# Shaping a nanobody against the chaperone FliS

Our target is FliS from a Planctomycetota bacterium, a chaperone involved in flagellar export. The site we are looking at is mostly helical, with hydrophobic side chains lying among acidic and polar ones.

Here is the target: MNPKNAAAAYKQDTFENAPPLKIVRMLYAGAIRFLDRAVGCDAADTSSRFAYWVGRADAIVCELRIALKEPTGGDEALKQNLDELYRFVEERLCTAMTEHSEEPVAEARSVLATLLEAWDQLQVNQVSTQP

And here is our starting binder, a 117-residue nanobody: QVQLQESGGGLVQAGGSLRLSCKASGITLSKYLMTWYRQAPGKERELVALILRDRVTLTVDSVKGRFTISRDNVQNTVYLEMNNLKPEDTAVYYCNAKHLSSGINYWGQGTQVTVSS

Predicted starting complex, target first:
């Protein structure tokens, strides 16, 4: 399975009947689950599936970052900050794969878990209703 | 050994301002994701704002444009500037530090903010 296509396939196969507002939360949860599987592997053992699971999570984060570029009329400052958070996550996952190390995976997971918790409260794709 | 001490809460009239402080000891802030939460009576605790590193910040929609999170690495302190306060902002505000590499959360004791009409 090509890890770079995994996010698109995961999204279609898992979320076909899900309400649209729920999809991003499911992507965060999926990325976190893949990172948890990666931590279950021996990162130092290059024959393990560590890099495979990190790659699957990385593909989801890439989709999330690309989705920020959709012309939805949302809060552009918020989208810029999310882009920087996603880039932090992507950099840590790249480091995890190149250095065969679990610590950057845990750092990425910490950020994703917090974003999952807060997602509905951020209202990324809605026009502000405040006066 | 890790301790978070909130201060700056109190009673304020609607439309007023407060600045909450969270002084950290036993940690270096740069290794943590710093977050403000609040809990109103009868409600679940909710995230309000977060800061990663020196400058990447997010705030939730209900406080956007009114609250600003920031930090001072010299003072080892995180701030929440709250402007144009509304009665619905009444809650206990908690500082949280999540250690990035372990995911372990540390919580302060909370500071009460009461906004009267």
């Amino acid at each position: 399975m090509n890890p770079k296509n995994a996010a698109a396939a995961y999204k279609q196969d898992t979320f076909e009947n899900a309400p649209p507002l729920k999809i991003v939360r499911m992507l965060y949860a999926g990325a976190i689950r893949f990172l948890d599987r990666a931590v279950g592997c021996d990162a130092a053992d290059t024959s393990s599936r560590f890099a495979y699971w990190v790659g699957r999570a990385d593909a989801i984060v890439c989709e999330l970052r690309i989705a920020l570029k959709e012309p939805t009329g949302g809060d552009e400052a918020l989208k810029q900050n999310l882009d920087e958070l996603y880039r932090f996550v992507e950099e840590r996952l790249c480091t995890a794969m190149t250095e065969h190390s679990e610590e950057p995976v845990a750092e990425a997971r910490s950020v994703l878990a917090t974003l999952l918790e807060a997602w509905d409260q951020l209202q990324v794709n809605q026009v502000s209703t405040q006066p | 050994q890790v301790q978070l001490q909130e201060s700056g809460g109190g009673l304020v009239q609607a439309g007023g301002s407060l600045r909450l402080s969270c002084k950290a000891s036993g940690i270096t802030l740069s290794k943590y994701l710093m977050t403000w939460y609040r809990q109103a009576p009868g409600k679940e605790r909710e995230l309000v704002a977060l800061i990663l590193r020196d400058r990447v910040t997010l705030t939730v929609d209900s406080v956007k444009g009114r609250f600003t999170i920031s930090r001072d690495n010299v003072q080892n302190t995180v701030y929440l500037e709250m402007n144009n306060l509304k009665p619905e902002d009444t809650a206990v505000y908690y500082c949280n530090a999540k250690h990035l590499s372990s995911g372990i959360n540390y919580w302060g004791q909370g500071t009460q903010v009461t906004v009267s009409s």

Nothing here has been measured; structures and outcomes alike are model predictions. Numbering runs sequentially along each chain, without an antibody scheme.

At the outset, the binder's CDR2 lies against target L78, L82, L85 and F88, while CDR3 meets target E103, E107 and S110. CDR1 and the framework also take part. We compare each variant with the best design so far, which we call the template.

## 1. L58F

Introduce L58F and what you get is a predicted improvement in binding. In CDR2, the leucine touches target L78, N81, L82, L85 and L122. The phenylalanine keeps L78 and L82 and reaches L115 and A118, so the ring probably fills this hydrophobic patch better. Although binder V60 and D61 lose their hold on target Q121, this becomes our template.

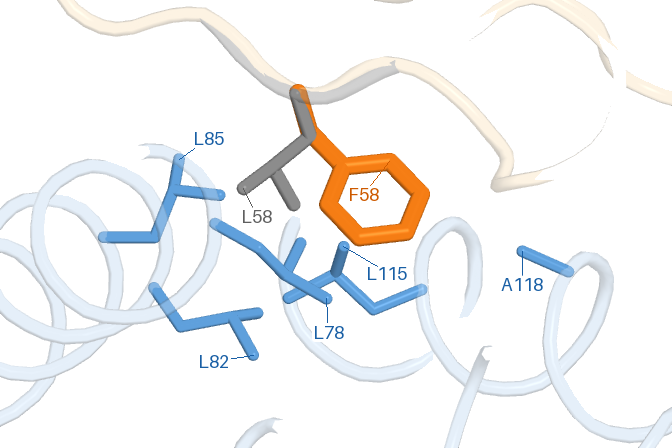
L58F near target L78, L82, L115 and A118, with the old binder laid onto the new pose, the old side chain gray, the new orange and target residues blue. In every panel, a dashed line is a polar contact in that particular model; some don't hold up in repeat predictions, and the text doesn't count them.

## 2. F58G+S101D

The predicted outcome of F58G+S101D for engagement of the target is a large loss. No reliable pose emerges, so we can only reason from chemistry. Glycine removes the ring, and aspartate in CDR3 brings negative charge toward target E103. Either could hurt, and we keep neither.

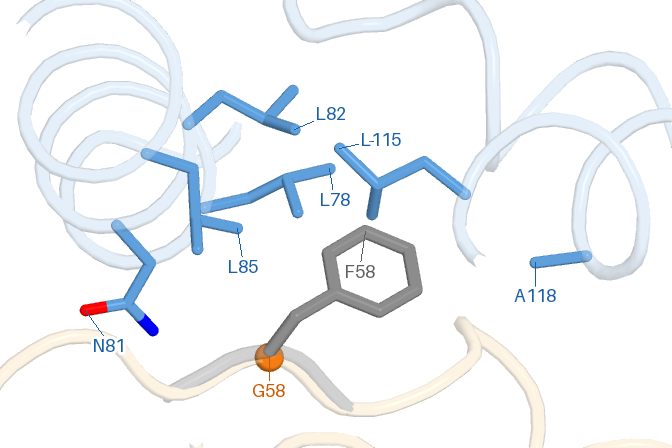
F58G laid onto the earlier design's pose, beside target L78, L82, L115 and A118.

## 3. L52I

The L52I variant is one to drop, since it is expected to bind worse. The CDR2 leucine rests on target L85 and F88; with isoleucine, the binder's placement is uncertain. Branching nearer the backbone may fit poorly in this particular template.

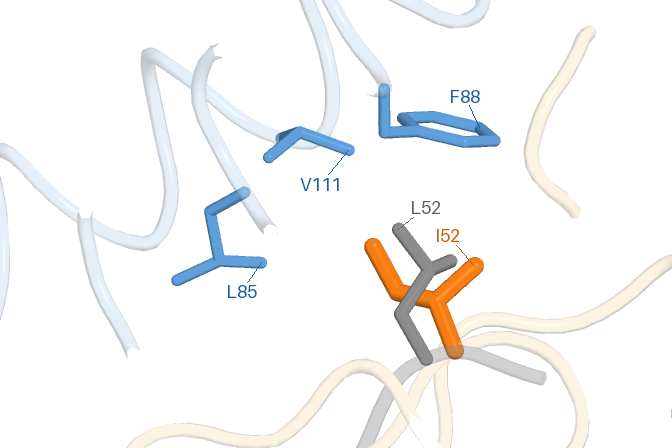
L52I with target L85, F88 and V111.

## 4. L50F+V56A

Take L50F+V56A, and the computed classification is strongly affinity-enhancing. Both swaps are in CDR2. Where leucine meets only target L85, phenylalanine also reaches T114 and L115, while the alanine keeps valine's partners, target E84 and L85. Binder K98 loses a hydrogen bond to target T114. A ring bridging the helices is the likelier explanation, though the swaps arrive together. Both enter the template.

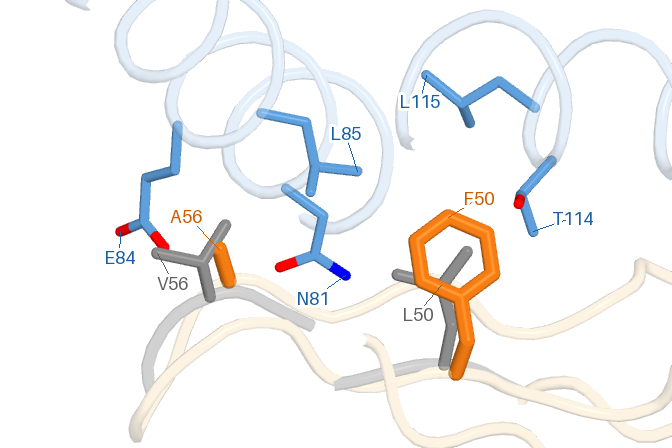
L50F+V56A with target N81, E84, L85, T114 and L115.

## 5. L52I+T57V

Carrying L52I+T57V, the binder is improved in predicted binding over the template. Its position 52 still meets target L85, F88 and V111, and position 57 still only grazes N81 and L85. The changes lie elsewhere: binder L33 gains target V111, binder L47 gains target E117, and binder S101 hydrogen-bonds to target E103, while binder K98 leaves target S110.

Remember that L52I alone was a loss. Its effect may depend on its neighbours, or T57V may outweigh it. We carry both forward.

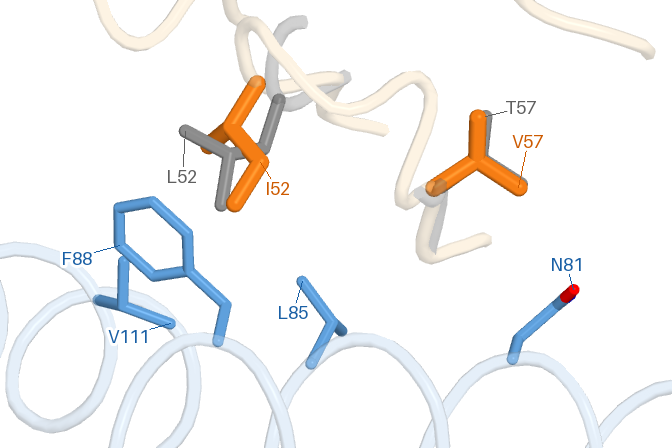
L52I+T57V with target N81, L85, F88 and V111.

## 6. T35H+S101G

T35H+S101G may render the binder far less potent at binding, according to the prediction. In CDR1, position 35 only brushes target T114 either way. Glycine, however, gives up serine's hydrogen bond to target E103 and its close fit against E103 and E107. Binder I52 also loses target L85, among other shifts. The missing serine plausibly matters, but we cannot clear the histidine. The template stands.

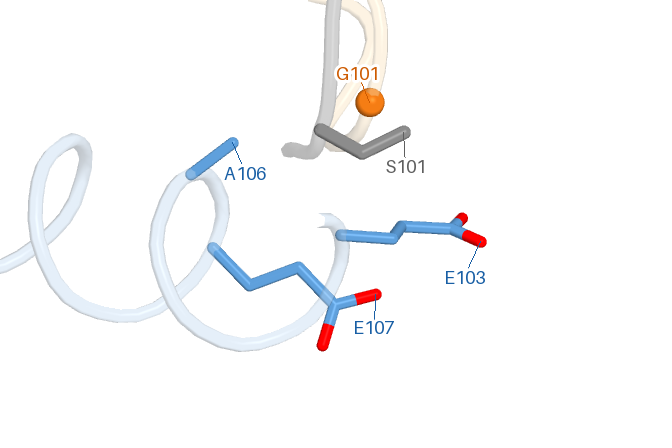
S101G with target E103, A106 and E107.

## 7. F50L+V57T

Introduce F50L+V57T and you get a steep decline in modelled binding. The leucine holds target L85 but falls short of T114 and L115. The threonine gains a hydrogen bond to target N81, and binder K98 gains one to target T114. Apparently these bonds cannot make up for the lost hydrophobic contact, so we keep the template.

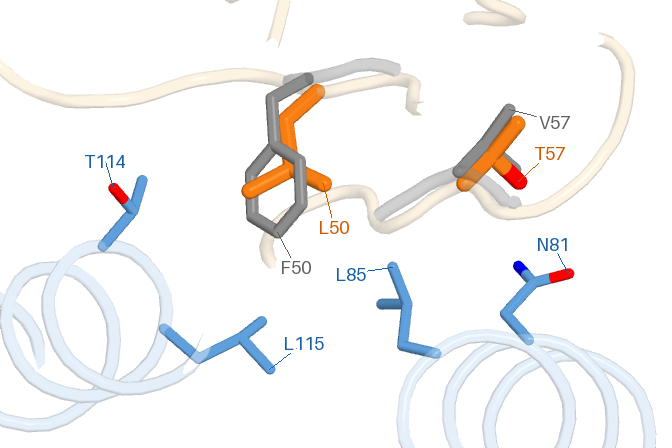
F50L+V57T with target N81, L85, T114 and L115.

## 8. F50L+L100Y

For F50L+L100Y, the computed outcome is a large loss of engagement. In the template, binder F50 spans target L85, T114 and L115, while L100 in CDR3 leans on target E107 and makes a backbone hydrogen bond to S110. The variant has no dependable pose, and with the ring at 50 also gone, we cannot judge tyrosine separately. Neither swap stays.

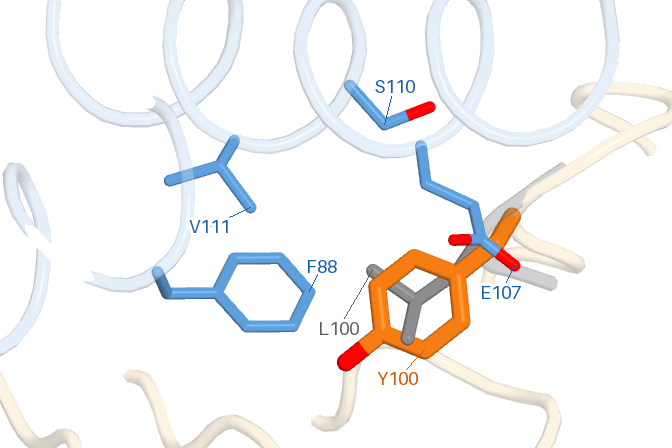
L100Y with target F88, E107, S110 and V111.

## 9. L33T+F58M

The L33T+F58M variant is a drop, with weaker binding predicted. In CDR1, leucine sits against target V111 and T114, whereas threonine merely skims S110 and T114. Methionine finds no stable partner in place of the ring's hydrophobic patch. The whole binder shifts, gaining contacts around target N81 and E84 and losing others at F88 and E107. Both swaps may loosen its seating.

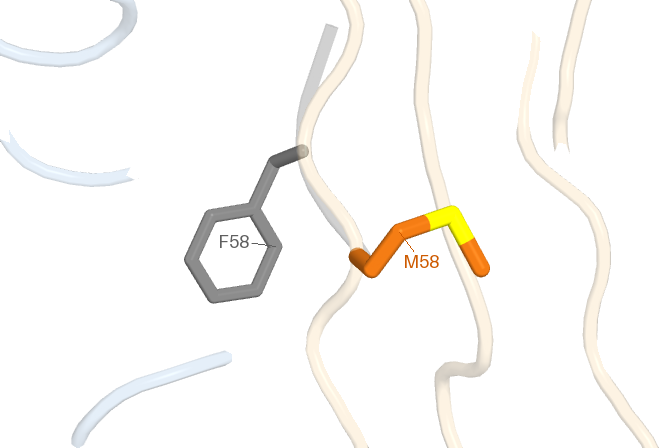
F58M, with the old binder laid onto the new pose and no target residue near enough to draw.

## 10. R55K+F58W

R55K+F58W is classed by the prediction as affinity-reducing. In CDR2, the arginine hardly reaches target E84, and lysine makes no lasting contact. Tryptophan keeps target L115 and A118 and picks up L85, but lets go of L78, L82 and W119. A bigger ring seems not to fit as well, although lysine could share the blame. Our template is unchanged.

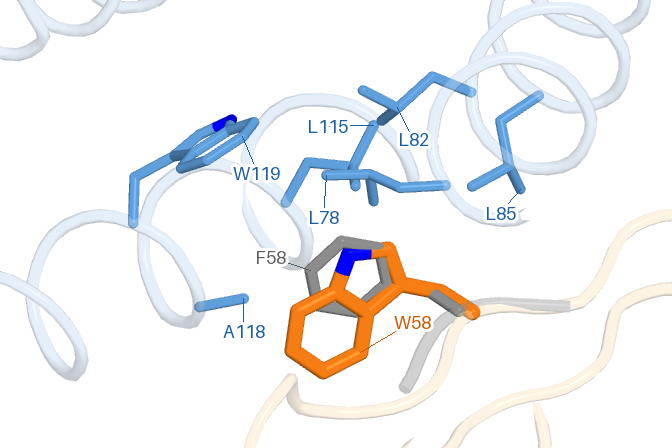
F58W with target L78, L82, L85, L115, A118 and W119.

## 11. I52Q

Carrying I52Q, the binder is severely impaired in predicted binding. Isoleucine touches target L85, F88 and V111; glutamine retains only F88, and binder L33 loses target V111 too. Here a single swap is responsible, probably because a polar amide is costly to bury among hydrophobic side chains. Isoleucine stays.

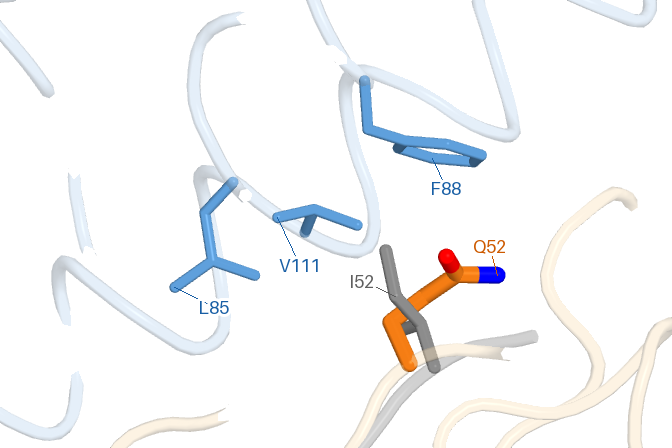
I52Q with target L85, F88 and V111.

## 12. L33I+R53N

L33I+R53N may make the binder more potent than the template, as modelled. Isoleucine keeps target V111 and T114 and adds S110. In CDR2, an arginine with no consistent partner gives way to an asparagine that brushes target F88, and binder R55 settles against target E84. A snugger CDR1 or the removal of an idle, flexible side chain could explain the gain. Both swaps join the template.

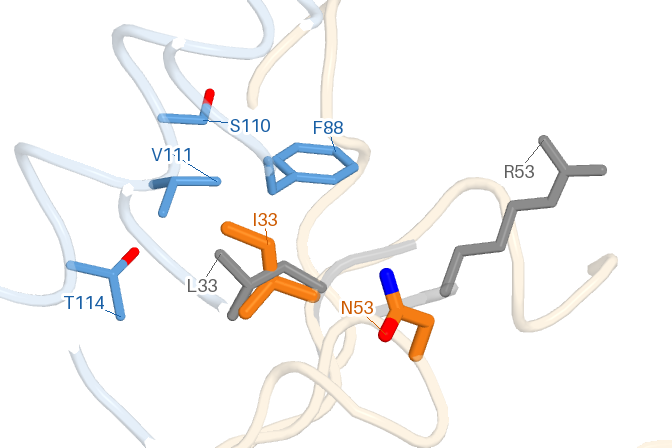
L33I+R53N with target F88, S110, V111 and T114.

## 13. F58R+S101T

Introduce F58R+S101T and expected binding falls sharply. We have no trustworthy pose to inspect. In the template, binder F58 nestles among target L78, L82, L85, L115 and A118, a poor home for arginine's charge. That is the likelier trouble, though threonine also replaces the serine bonded to target E103. We discard the pair.

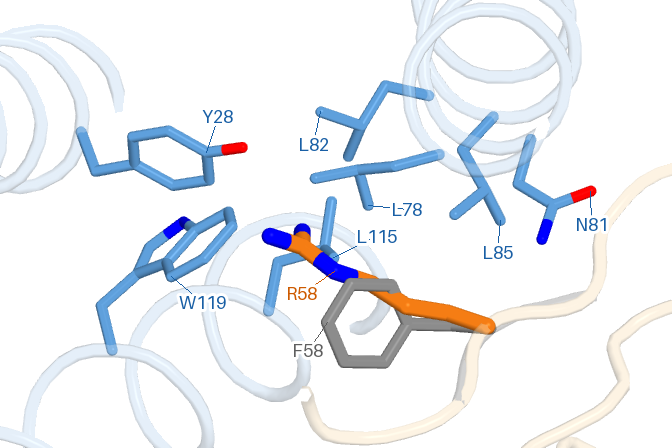
F58R laid onto the earlier design's pose, near target Y28, L78, L82, L85, L115 and W119.

## 14. I33L+L100F

The outcome of I33L+L100F is a predicted loss of engagement. Binder position 33 keeps the same partners. Phenylalanine at 100 preserves the contact with target E107 and the backbone hydrogen bond to S110, but loses leucine's contact with F88. Leucine may suit that corner better, though the swap at 33 could also count. The template holds.

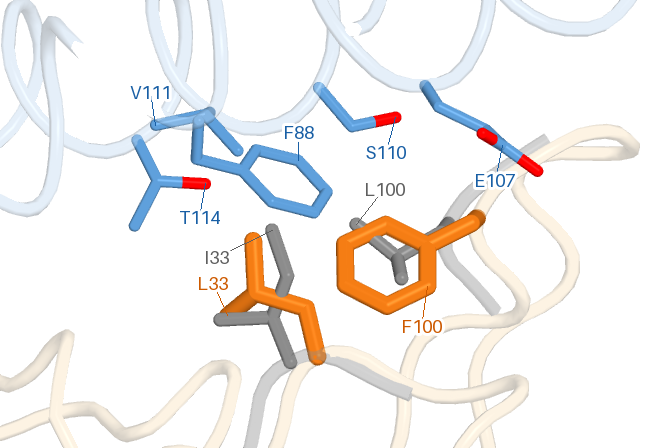
I33L+L100F with target F88, E107, S110, V111 and T114.

## 15. F50L+F58A

The F50L+F58A variant goes out, as it is predicted to bind far worse. Leucine only skims target L85, T114 and L115, where the ring sat firmly. Alanine abandons target L78, L82, L115 and A118, leaving faint contact with N81 and L85. Shrinking both rings probably hollows out the core of the interface.

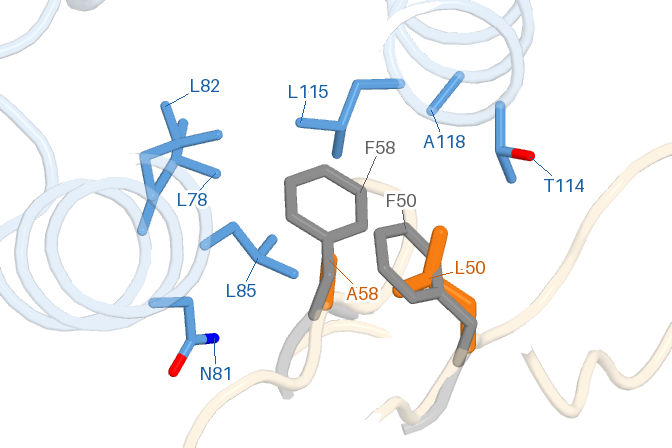
F50L+F58A with target L78, L82, L85, T114, L115 and A118.

## 16. V57F+S101T

For V57F+S101T, the computed classification is roughly affinity-neutral. Phenylalanine rests on target N81, which valine only grazes. Threonine loses the hydrogen bond to target E103 but lies against E103, A106 and E107. These effects may be small or may cancel, and we retain the template.

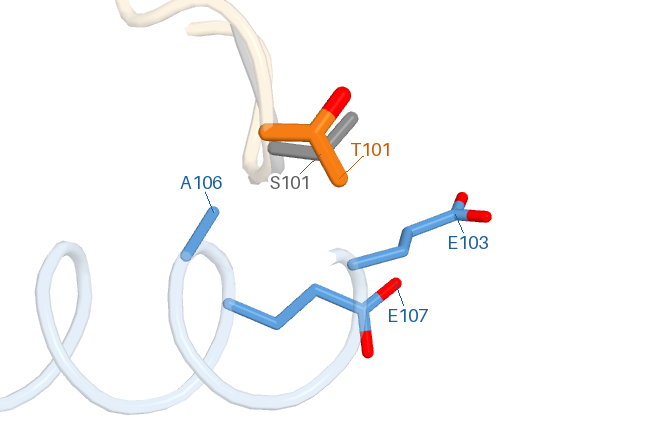
S101T with target E103, A106 and E107.

## What this target wants

The best design is variant 12, which carries L33I+L50F+L52I+R53N+V56A+T57V+L58F relative to the start. It is predicted to bind far better than the starting nanobody, and its interface is modelled with confidence.

Here is its sequence: QVQLQESGGGLVQAGGSLRLSCKASGITLSKYIMTWYRQAPGKERELVAFIINDRAVFTVDSVKGRFTISRDNVQNTVYLEMNNLKPEDTAVYYCNAKHLSSGINYWGQGTQVTVSS

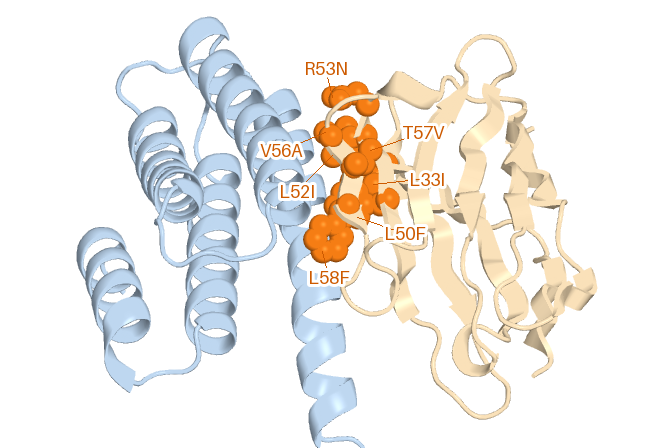
The whole final complex, with the target pale blue, the binder pale orange and side chains that differ from the start as orange spheres.

So what do the predictions favor? Above all, a hydrophobic CDR2 spanning the target's helices. Binder F58 sits among target L78, L82, L85, L115 and A118, and binder F50 links target L85 to T114 and L115. Aliphatic side chains continue that surface: binder I52 meets target L85, F88 and V111, binder I33 meets target V111 and T114, and binder L100 meets target F88 and E107.

Around the edge, the predictions favor a small hydroxyl side chain at binder 101, facing target E103. The framework adds a hydrogen bond from Y37 to target E117 and a salt bridge from K64 to target D75, though no variant tests those positions.

They argue against a polar amide at binder 52, a return to leucine at 50, and smaller, charged or bulkier replacements for phenylalanine at 58. Much of that evidence comes from paired swaps, so treat the individual assignments as inferences, and judge each side chain together with its neighbours.